Target, acylphosphatase: MREMAAIVRGRVQGVWFRGWTRETARAIGATGWVRNLPDGTVEILAHGTDAQLDQLEAALWQGPPLARVTAIESRRADTDAPLPDFSVRR
Starting binder, the paired variable domains of an antibody: VH: QVQLQQSAAELARPGASVKMSCKASGYFFIFIYIHWIKQRPGQGLEWIGYIVPGTGYTEYNQKFRDKTTLTADKSSSTAYMQLSSLTSEDSAVYYCARFDLSKAASLYWGQGTLVTVSA VL: QAVVTQESALTTSPGETVTLTCRSSTGIDADLTPVNWVQEKPDHLFTGLIGGTSIRIPGVPARFSGSLIGDKAALTITGAQTEDEAIYFCALFSGGQFVFGGGTKLTVL

Co-folded model of the target and the binder:
Amino acid sequence: MREMAAIVRGRVQGVWFRGWTRETARAIGATGWVRNLPDGTVEILAHGTDAQLDQLEAALWQGPPLARVTAIESRRADTDAPLPDFSVRR
Amino acid sequence: QVQLQQSAAELARPGASVKMSCKASGYFFIFIYIHWIKQRPGQGLEWIGYIVPGTGYTEYNQKFRDKTTLTADKSSSTAYMQLSSLTSEDSAVYYCARFDLSKAASLYWGQGTLVTVSA
Amino acid sequence: QAVVTQESALTTSPGETVTLTCRSSTGIDADLTPVNWVQEKPDHLFTGLIGGTSIRIPGVPARFSGSLIGDKAALTITGAQTEDEAIYFCALFSGGQFVFGGGTKLTVL
Repeated sequence: MREMAAIVRGRVQGVWFRGWTRETARAIGATGWVRNLPDGTVEILAHGTDAQLDQLEAALWQGPPLARVTAIESRRADTDAPLPDFSVRR
Repeated sequence: QVQLQQSAAELARPGASVKMSCKASGYFFIFIYIHWIKQRPGQGLEWIGYIVPGTGYTEYNQKFRDKTTLTADKSSSTAYMQLSSLTSEDSAVYYCARFDLSKAASLYWGQGTLVTVSA
Repeated sequence: QAVVTQESALTTSPGETVTLTCRSSTGIDADLTPVNWVQEKPDHLFTGLIGGTSIRIPGVPARFSGSLIGDKAALTITGAQTEDEAIYFCALFSGGQFVFGGGTKLTVL
């Protein structure tokens, strides 16, 4: 299992991005969480196979229709404690 | 136009099962959700659940989790809902509706399948 | 579980602007709770109007618009027409689940 930590930049808050991410991740079979940061970015922690995380990262570039993603900064590491579901955090 | 064609009306006895279909025009992309909705006479709409036919992922309203099974066949662009252990409370019109997550809910509805459960 | 509340009935006249509202017991968050509006016409004919709270579904007349007004979602019909007489449902998509309102019967006289 792999862990991806990502920061998504652009017009990504107030446009249903967190809810959309949750639904997309669940459909792919990835677990983790998504939250808004005070600087206007969105932070994501995701667990899955590299194939699942590749799908999720590709989907994040698209986002929901009112979002405008300009950058994604991500890194990956091994994990032995994947989260059981995908949630929206405060 | 996106078209959803649902299977014909069902007449069933208590305790039986029925399986209805929802055939979509077009391809099932990973962002396509097929939702199922129940409407009883004089009642509002109840959401049953959805399937993402592209991945097989399902989500159910807890009320219907033991009543329903959602499946799909990508090659025929068809989603299915099976109702089990039928009672008179299951007599209703059942709709499928297409939701495209990438467009933030383009919701197109099928014409409905009437299920009548009588002794 | 959220309870979604709509006006049971509204009456308007051709050419008038009418606004239908939709309120959730758990609130409507623009960031988390996209709202869908659906029209039911006689013999169970359902047509989607608005998705994502404010996005008109292709083919829907421009007189239909969706928005948030205060703590409610709103469907506004600008210049109502006699064919707009129908039942209108809002549906909240939250946590992967839809919750439907009870529907508003709109009469156009």

Acylphosphatase is a small enzyme that breaks down acyl phosphates. The binder sits over two of its helices, touching residues from Phe17 to Ile28 on one and from Gln55 to Gln62 on the other, along with the loop from Val12 to Trp16 and the stretch from Gly63 to Leu66. It is a mixed surface. Trp16 and Trp20 offer broad greasy faces, Arg18, Arg22 and Arg26 bring positive charge, and Glu23 sits among them with a negative one.

In the starting model, VH covers the helices. Its Phe31 rests on Trp20, Ala59 and Gln62, its Tyr50 hydrogen-bonds to Glu23, and its Glu59 forms a salt bridge with Arg26. VL takes the loop side, where its Asp31 pairs with Arg18 and its Pro34 and Phe93 lie against Trp16. Residues are numbered sequentially along each chain.

All the structures and binding effects here are calculated estimates, and only experiments could confirm them. Each round tests one or two swaps on the best design so far.

## Round 1: VL position 93

What happens when VL phenylalanine 93 becomes tyrosine, which adds a hydroxyl to the same ring? The predicted binding is about the same, so the best design so far keeps its phenylalanine. This residue is in the third VL loop, where the phenylalanine packs against the target's Trp16 and Glu23. The tyrosine stays on Trp16 but loses Glu23, and VH Phe31 also loses its contact with Gln62. A likely reason for the small effect is that both side chains offer Trp16 an aromatic ring.

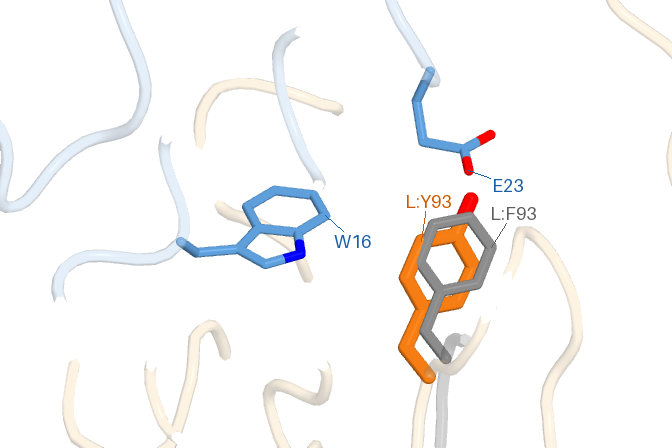
VL phenylalanine 93 to tyrosine, with the old side chain in gray, the new one in orange and the target's Trp16 and Glu23 in blue. Each close-up shows one of several predicted models, with close polar atoms joined by dashes; the discussion ignores those that don't recur across predictions.

## Round 2: VL position 31

Can VL aspartate 31 be swapped for glutamate, which has the same charge on a longer arm? The modelled interaction is essentially unchanged, and aspartate stays. In the first VL loop, the aspartate forms a salt bridge with Arg18 and hydrogen-bonds to Asn36 and to the backbone of Gly14, Val15 and Trp16. Glutamate keeps the Gly14 bond, trades the others for the backbone of Phe17 and Arg18, and packs on Arg18 without a modelled salt bridge. The retained negative charge, still beside an arginine, may be why so much rearrangement costs so little.

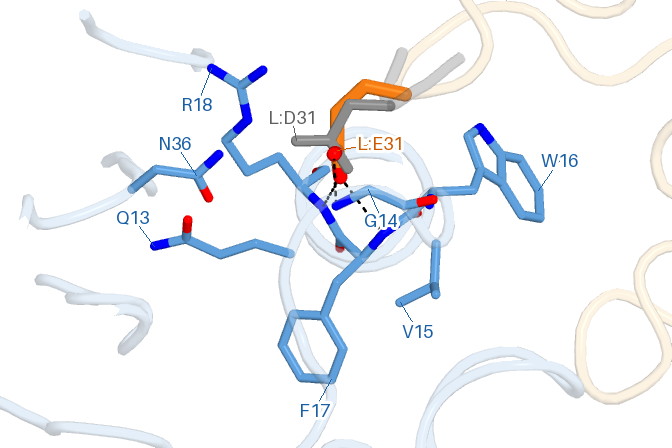
VL aspartate 31 to glutamate, shown with Gln13, Gly14, Val15, Trp16, Phe17, Arg18 and Asn36 of the target.

## Round 3: VH position 31 and VL position 29

What if VH phenylalanine 31 and VL aspartate 29 both become tyrosine? The pair makes a poorer predicted binder, and neither swap is kept. VH Phe31 lies in the first VH loop, against Trp20, Ala59 and Gln62, while VL Asp29 has no lasting contact with the target. The model can't place either new tyrosine reliably, so the contacts don't explain the loss. Nor can it be divided between the two swaps.

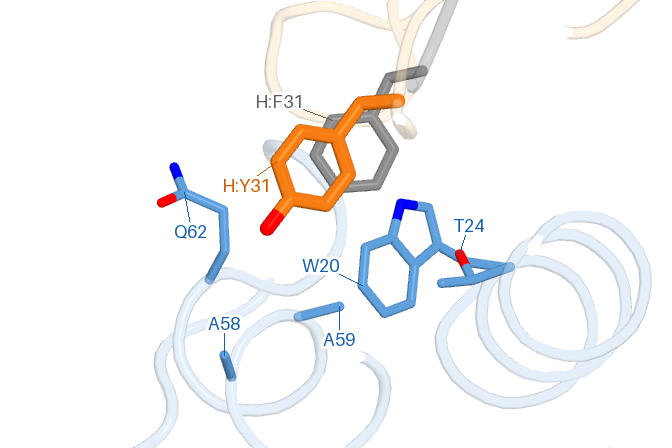
VH phenylalanine 31 to tyrosine, near Trp20, Thr24, Ala58, Ala59 and Gln62 of the target.

## Round 4: VH positions 102 and 105

How does the third VH loop respond when serine 102 becomes isoleucine and alanine 105 becomes leucine? Together they give a better predicted binder, and both are carried forward. Serine 102 only grazed Trp20, Gln62 and Pro65, and alanine 105 had no steady contact. Now Ile102 packs on Gln62, and Leu105 reaches Trp16 and Pro65. There is a price nearby, as Ala104 gives up its packing on those same two residues and Leu101 gives up Glu23. The gain probably comes from larger greasy side chains covering more of a greasy patch, though the round can't say which swap matters more.

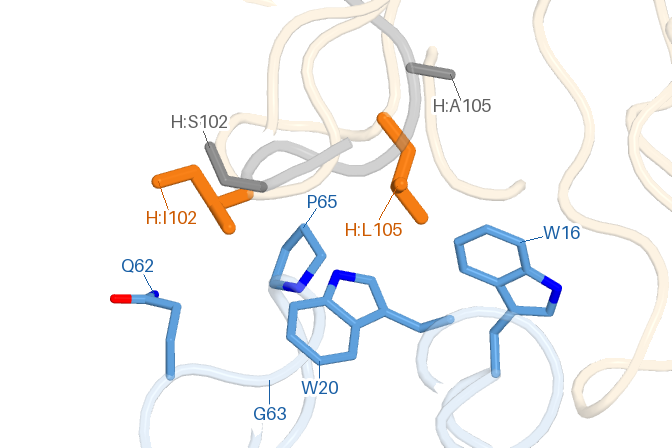
VH serine 102 to isoleucine and alanine 105 to leucine, facing Trp16, Trp20, Gln62, Gly63 and Pro65 of the target.

## Round 5: VH position 101

Does VH leucine 101 do better as methionine? The modelled interaction gets stronger, and methionine joins the best design so far. This residue is at the heart of the third VH loop, where its backbone hydrogen-bonds to Trp20 and its side chain packs on the same tryptophan. Methionine keeps both contacts and adds packing on Trp16. Its longer, unbranched side chain plausibly lets it touch both tryptophans. VL Leu32 also picks up a contact with Val88.

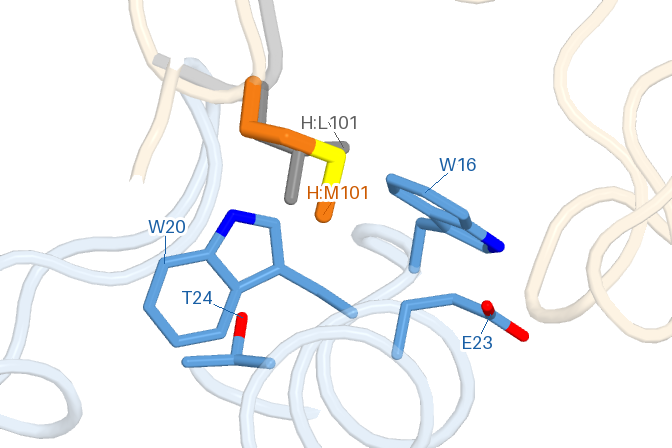
VH leucine 101 to methionine, among Trp16, Trp20, Glu23 and Thr24 of the target.

## Round 6: VL position 96

Can VL glycine 96 carry a charge, as aspartate? This is a poorer predicted binder, and glycine stays. In the third VL loop, the glycine's backbone hydrogen-bonds to Glu23. With aspartate that bond is gone, leaving only faint contact with Glu23 and Arg26. Placing a negative charge beside the negative Glu23 is a likely part of the problem.

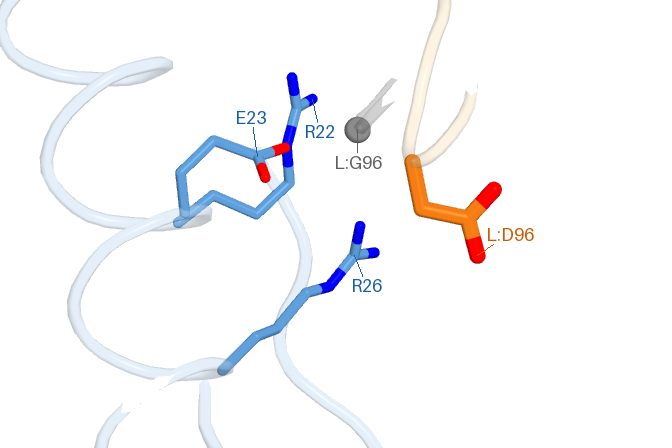
VL glycine 96 to aspartate, beside Arg22, Glu23 and Arg26 of the target.

## Round 7: VH position 101 and VL position 96

What if VH methionine 101 becomes isoleucine while VL glycine 96 becomes histidine? The modelled interaction gets much weaker, and both swaps are dropped. The methionine had been packing on Trp16 and Trp20 and bonding to Trp20 through its backbone, while the glycine held Glu23 through its own. Neither replacement settles into a trustworthy position in the model, so there are no new contacts to reason from. The blame can't be split between the two.

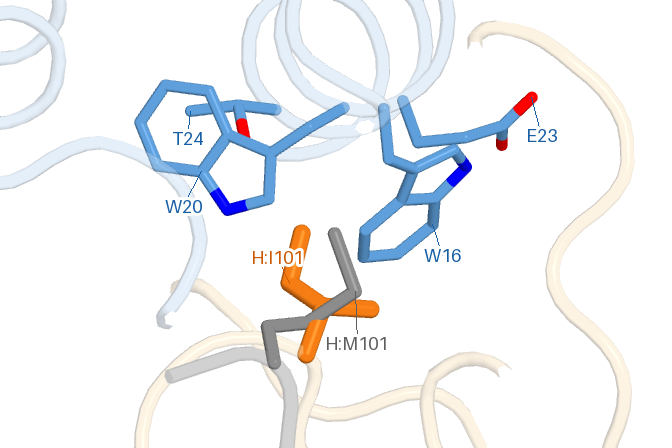
VH methionine 101 to isoleucine, near Trp16, Trp20, Glu23 and Thr24 of the target.

## Round 8: VH position 57

Is an aromatic ring needed at VH position 57, or will isoleucine serve in place of tyrosine? Isoleucine is a far poorer predicted binder, and tyrosine stays. From the second VH loop, the tyrosine packs on Arg26 and Ala27 and hydrogen-bonds to Arg26. Isoleucine hardly meets either residue. Elsewhere, VH Tyr50 loses its bond to Glu23 and VH Phe31 its contact with Gln62, while VH Tyr33 and VL Asp31 gain contacts that don't make up for it. A flat ring can lie against arginine's charged group in a way an aliphatic side chain can't, which may explain much of the drop.

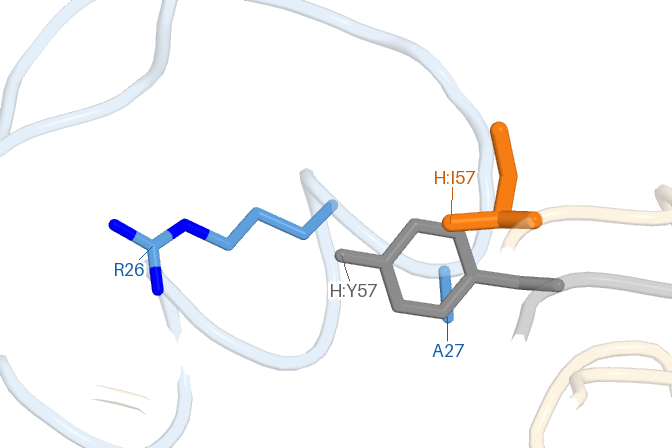
VH tyrosine 57 to isoleucine, over Arg26 and Ala27 of the target.

## Round 9: VH position 31

What does a negative charge do at VH position 31, with phenylalanine swapped for glutamate? The modelled interaction weakens sharply, and phenylalanine stays. Its packing on Trp20, Ala59 and Gln62 disappears, and glutamate finds no steady partner. VH Thr55 also lets go of Ala27, though VH Tyr33 now touches it. The likely cause is simple polarity, since a charged group is a poor match for the greasy faces of Trp20 and Ala59.

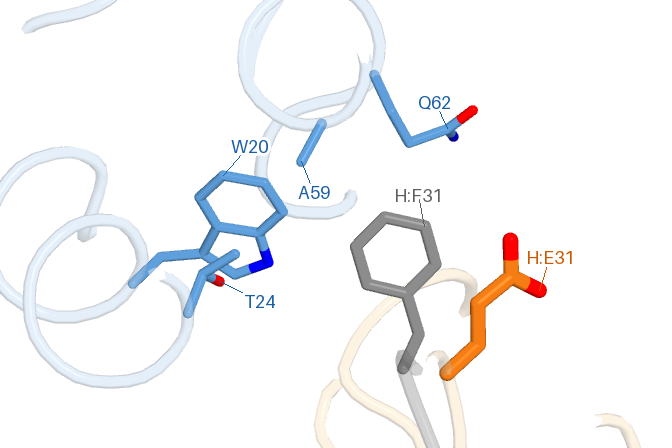
VH phenylalanine 31 to glutamate, near Trp20, Thr24, Ala59 and Gln62 of the target.

## Round 10: VH positions 30 and 31

Could a different greasy pair work in the first VH loop, with isoleucine 30 to proline and phenylalanine 31 to leucine? It is a poorer predicted binder, and the original pair stays. Isoleucine 30 had packed on Ile28 and Gln55, whereas proline only brushes Ala59. Leucine 31 leaves Trp20, Ala59 and Gln62 for Ala27. Around them, VH Tyr33 loses its hydrogen bond to the backbone of Glu23, and both Val52 and Thr55 come off Ala27. Smaller side chains probably cover less of the helices, but the two swaps can't be separated.

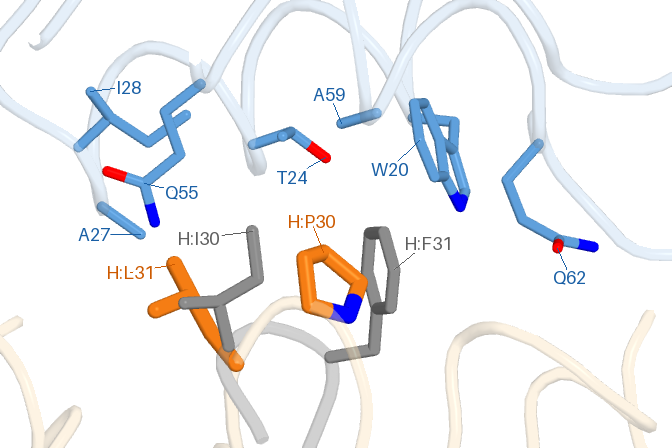
VH isoleucine 30 to proline and phenylalanine 31 to leucine, with Trp20, Thr24, Ala27, Ile28, Gln55, Ala59 and Gln62 of the target.

## Round 11: VH position 50 and VL position 34

Would a salt bridge to Glu23 help, with VH tyrosine 50 to arginine, alongside VL proline 34 to alanine? The combination is a poorer predicted binder, and neither swap is kept. The arginine does form the salt bridge, replacing tyrosine's hydrogen bond to Glu23, but it also sits close to Arg22 and Arg26. That crowding of positive charge may cancel the benefit. Meanwhile VH Phe31 drops Trp20 and Gln62. Alanine 34 still packs on Trp16, as proline did, and its share of the loss is unknown.

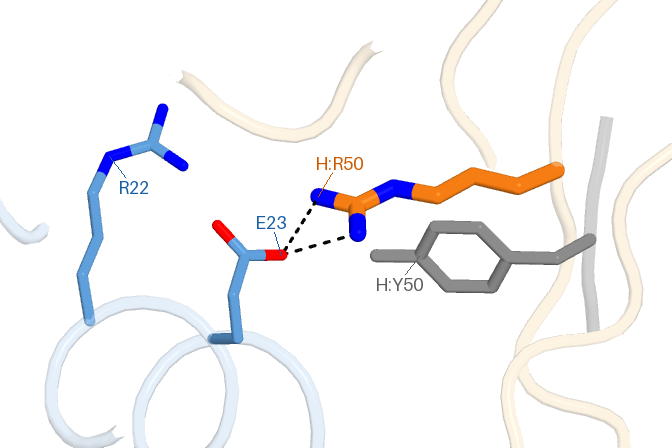
VH tyrosine 50 to arginine, between Arg22 and Glu23 of the target.

## Round 12: VH positions 33 and 101

What follows when VH tyrosine 33 becomes phenylalanine and methionine 101 returns to leucine? The modelled interaction gets weaker, and both swaps are set aside. Tyrosine 33 had hydrogen-bonded to the backbone of Glu23. Phenylalanine, with no hydroxyl, packs on Glu23 and Ala27 instead. Leucine 101 shows the same contacts as methionine, yet round 5 compared these two residues alone and favored methionine. The return to leucine therefore probably accounts for some of the loss, and what the tyrosine swap adds is unclear.

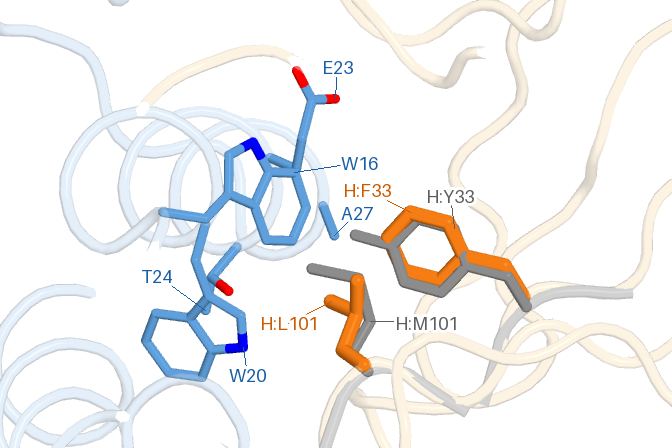
VH tyrosine 33 to phenylalanine and methionine 101 to leucine, near Trp16, Trp20, Glu23, Thr24 and Ala27 of the target.

## Round 13: VH position 104

Does trimming VH alanine 104 to glycine matter? The predicted binding barely moves, and alanine stays. In the current model this residue just skims Pro65, and glycine does the same. With so little contact to begin with, losing one methyl group probably changes little.

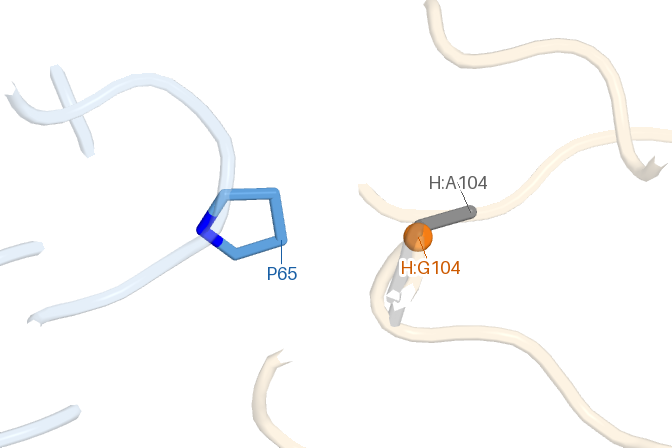
VH alanine 104 to glycine, next to Pro65 of the target.

## Round 14: VL position 34

How does VL proline 34 compare with valine? Valine gives a better predicted binder and is carried forward. Both residues pack on Trp16 from the first VL loop, so the direct contact doesn't explain the gain. The visible change is at neighboring VL Asp31, which now packs on Arg18 and forms a backbone-to-backbone hydrogen bond with Gly19, while giving up its packing on Gly14. Whether that shift drives the improvement is uncertain.

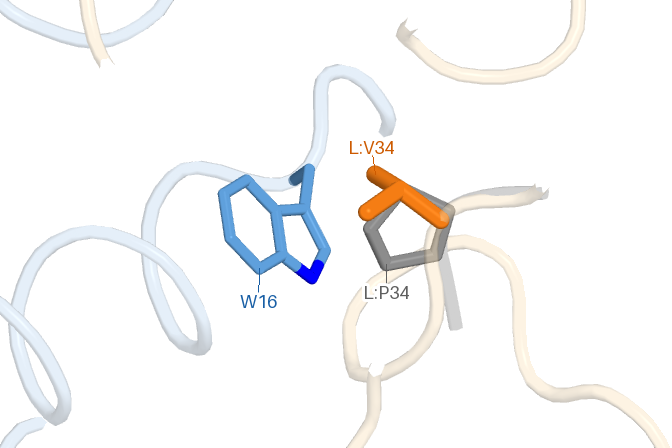
VL proline 34 to valine, against Trp16 of the target.

## Round 15: VH positions 29 and 57

What if VH phenylalanine 29 becomes serine and tyrosine 57 becomes phenylalanine? The modelled interaction gets stronger, and both swaps enter the best design so far. Position 29 has no steady contact with the target before or after. At 57, phenylalanine loses the hydrogen bond to Arg26 but still packs on Arg26 and Ala27. That suggests the ring matters more here than the hydroxyl, although the gain itself can't be assigned to either swap.

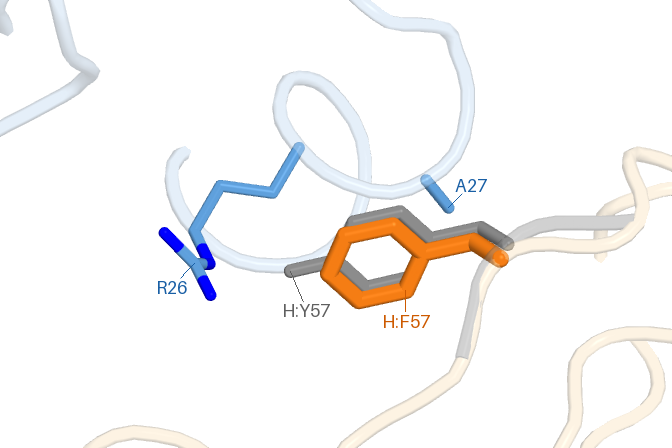
VH tyrosine 57 to phenylalanine, over Arg26 and Ala27 of the target.

## The best design overall

The design from round 15 is the best of all, and a far better predicted binder than the start. It carries serine 29, phenylalanine 57, methionine 101, isoleucine 102 and leucine 105 in VH, and valine 34 in VL.

Final binder: VH: QVQLQQSAAELARPGASVKMSCKASGYFSIFIYIHWIKQRPGQGLEWIGYIVPGTGFTEYNQKFRDKTTLTADKSSSTAYMQLSSLTSEDSAVYYCARFDMIKALSLYWGQGTLVTVSA VL: QAVVTQESALTTSPGETVTLTCRSSTGIDADLTVVNWVQEKPDHLFTGLIGGTSIRIPGVPARFSGSLIGDKAALTITGAQTEDEAIYFCALFSGGQFVFGGGTKLTVL

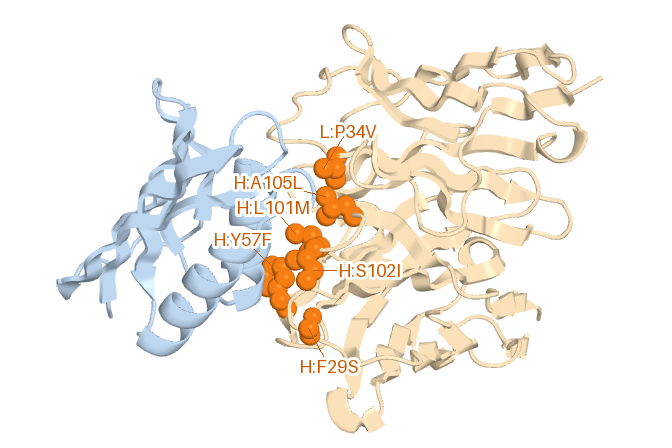
The whole final complex, with the target in pale blue, the binder in pale orange and the side chains that differ from the start as orange spheres.

## What this target wants from a binder

The predictions favor a greasy center with polar contacts around it. Trp16 and Trp20 are the core. For them, VH 101 does best as methionine, which beats leucine in a direct comparison. Larger greasy residues at VH 102 and 105 help as a pair, and VL 34 favors valine over proline. VL 93 accepts either phenylalanine or tyrosine.

VH 31 should stay phenylalanine. Glutamate there is clearly harmful in the model, while tyrosine and leucine were tried only alongside other swaps that also lost. VH 57 needs an aromatic ring over Arg26 and Ala27, and isoleucine is a poor substitute.

Among the polar positions, VL 31 wants a negative charge near Arg18, and aspartate and glutamate serve about equally well. VL 96 is best left as glycine, since aspartate weakens the predicted binding and histidine appeared only in a losing pair. At VH 50, tyrosine's hydrogen bond to Glu23 looks safer than arginine, though that evidence is also from a pair.

The things to avoid are negative charge against the greasy helix face or beside Glu23, and, more tentatively, extra positive charge near Arg22 and Arg26.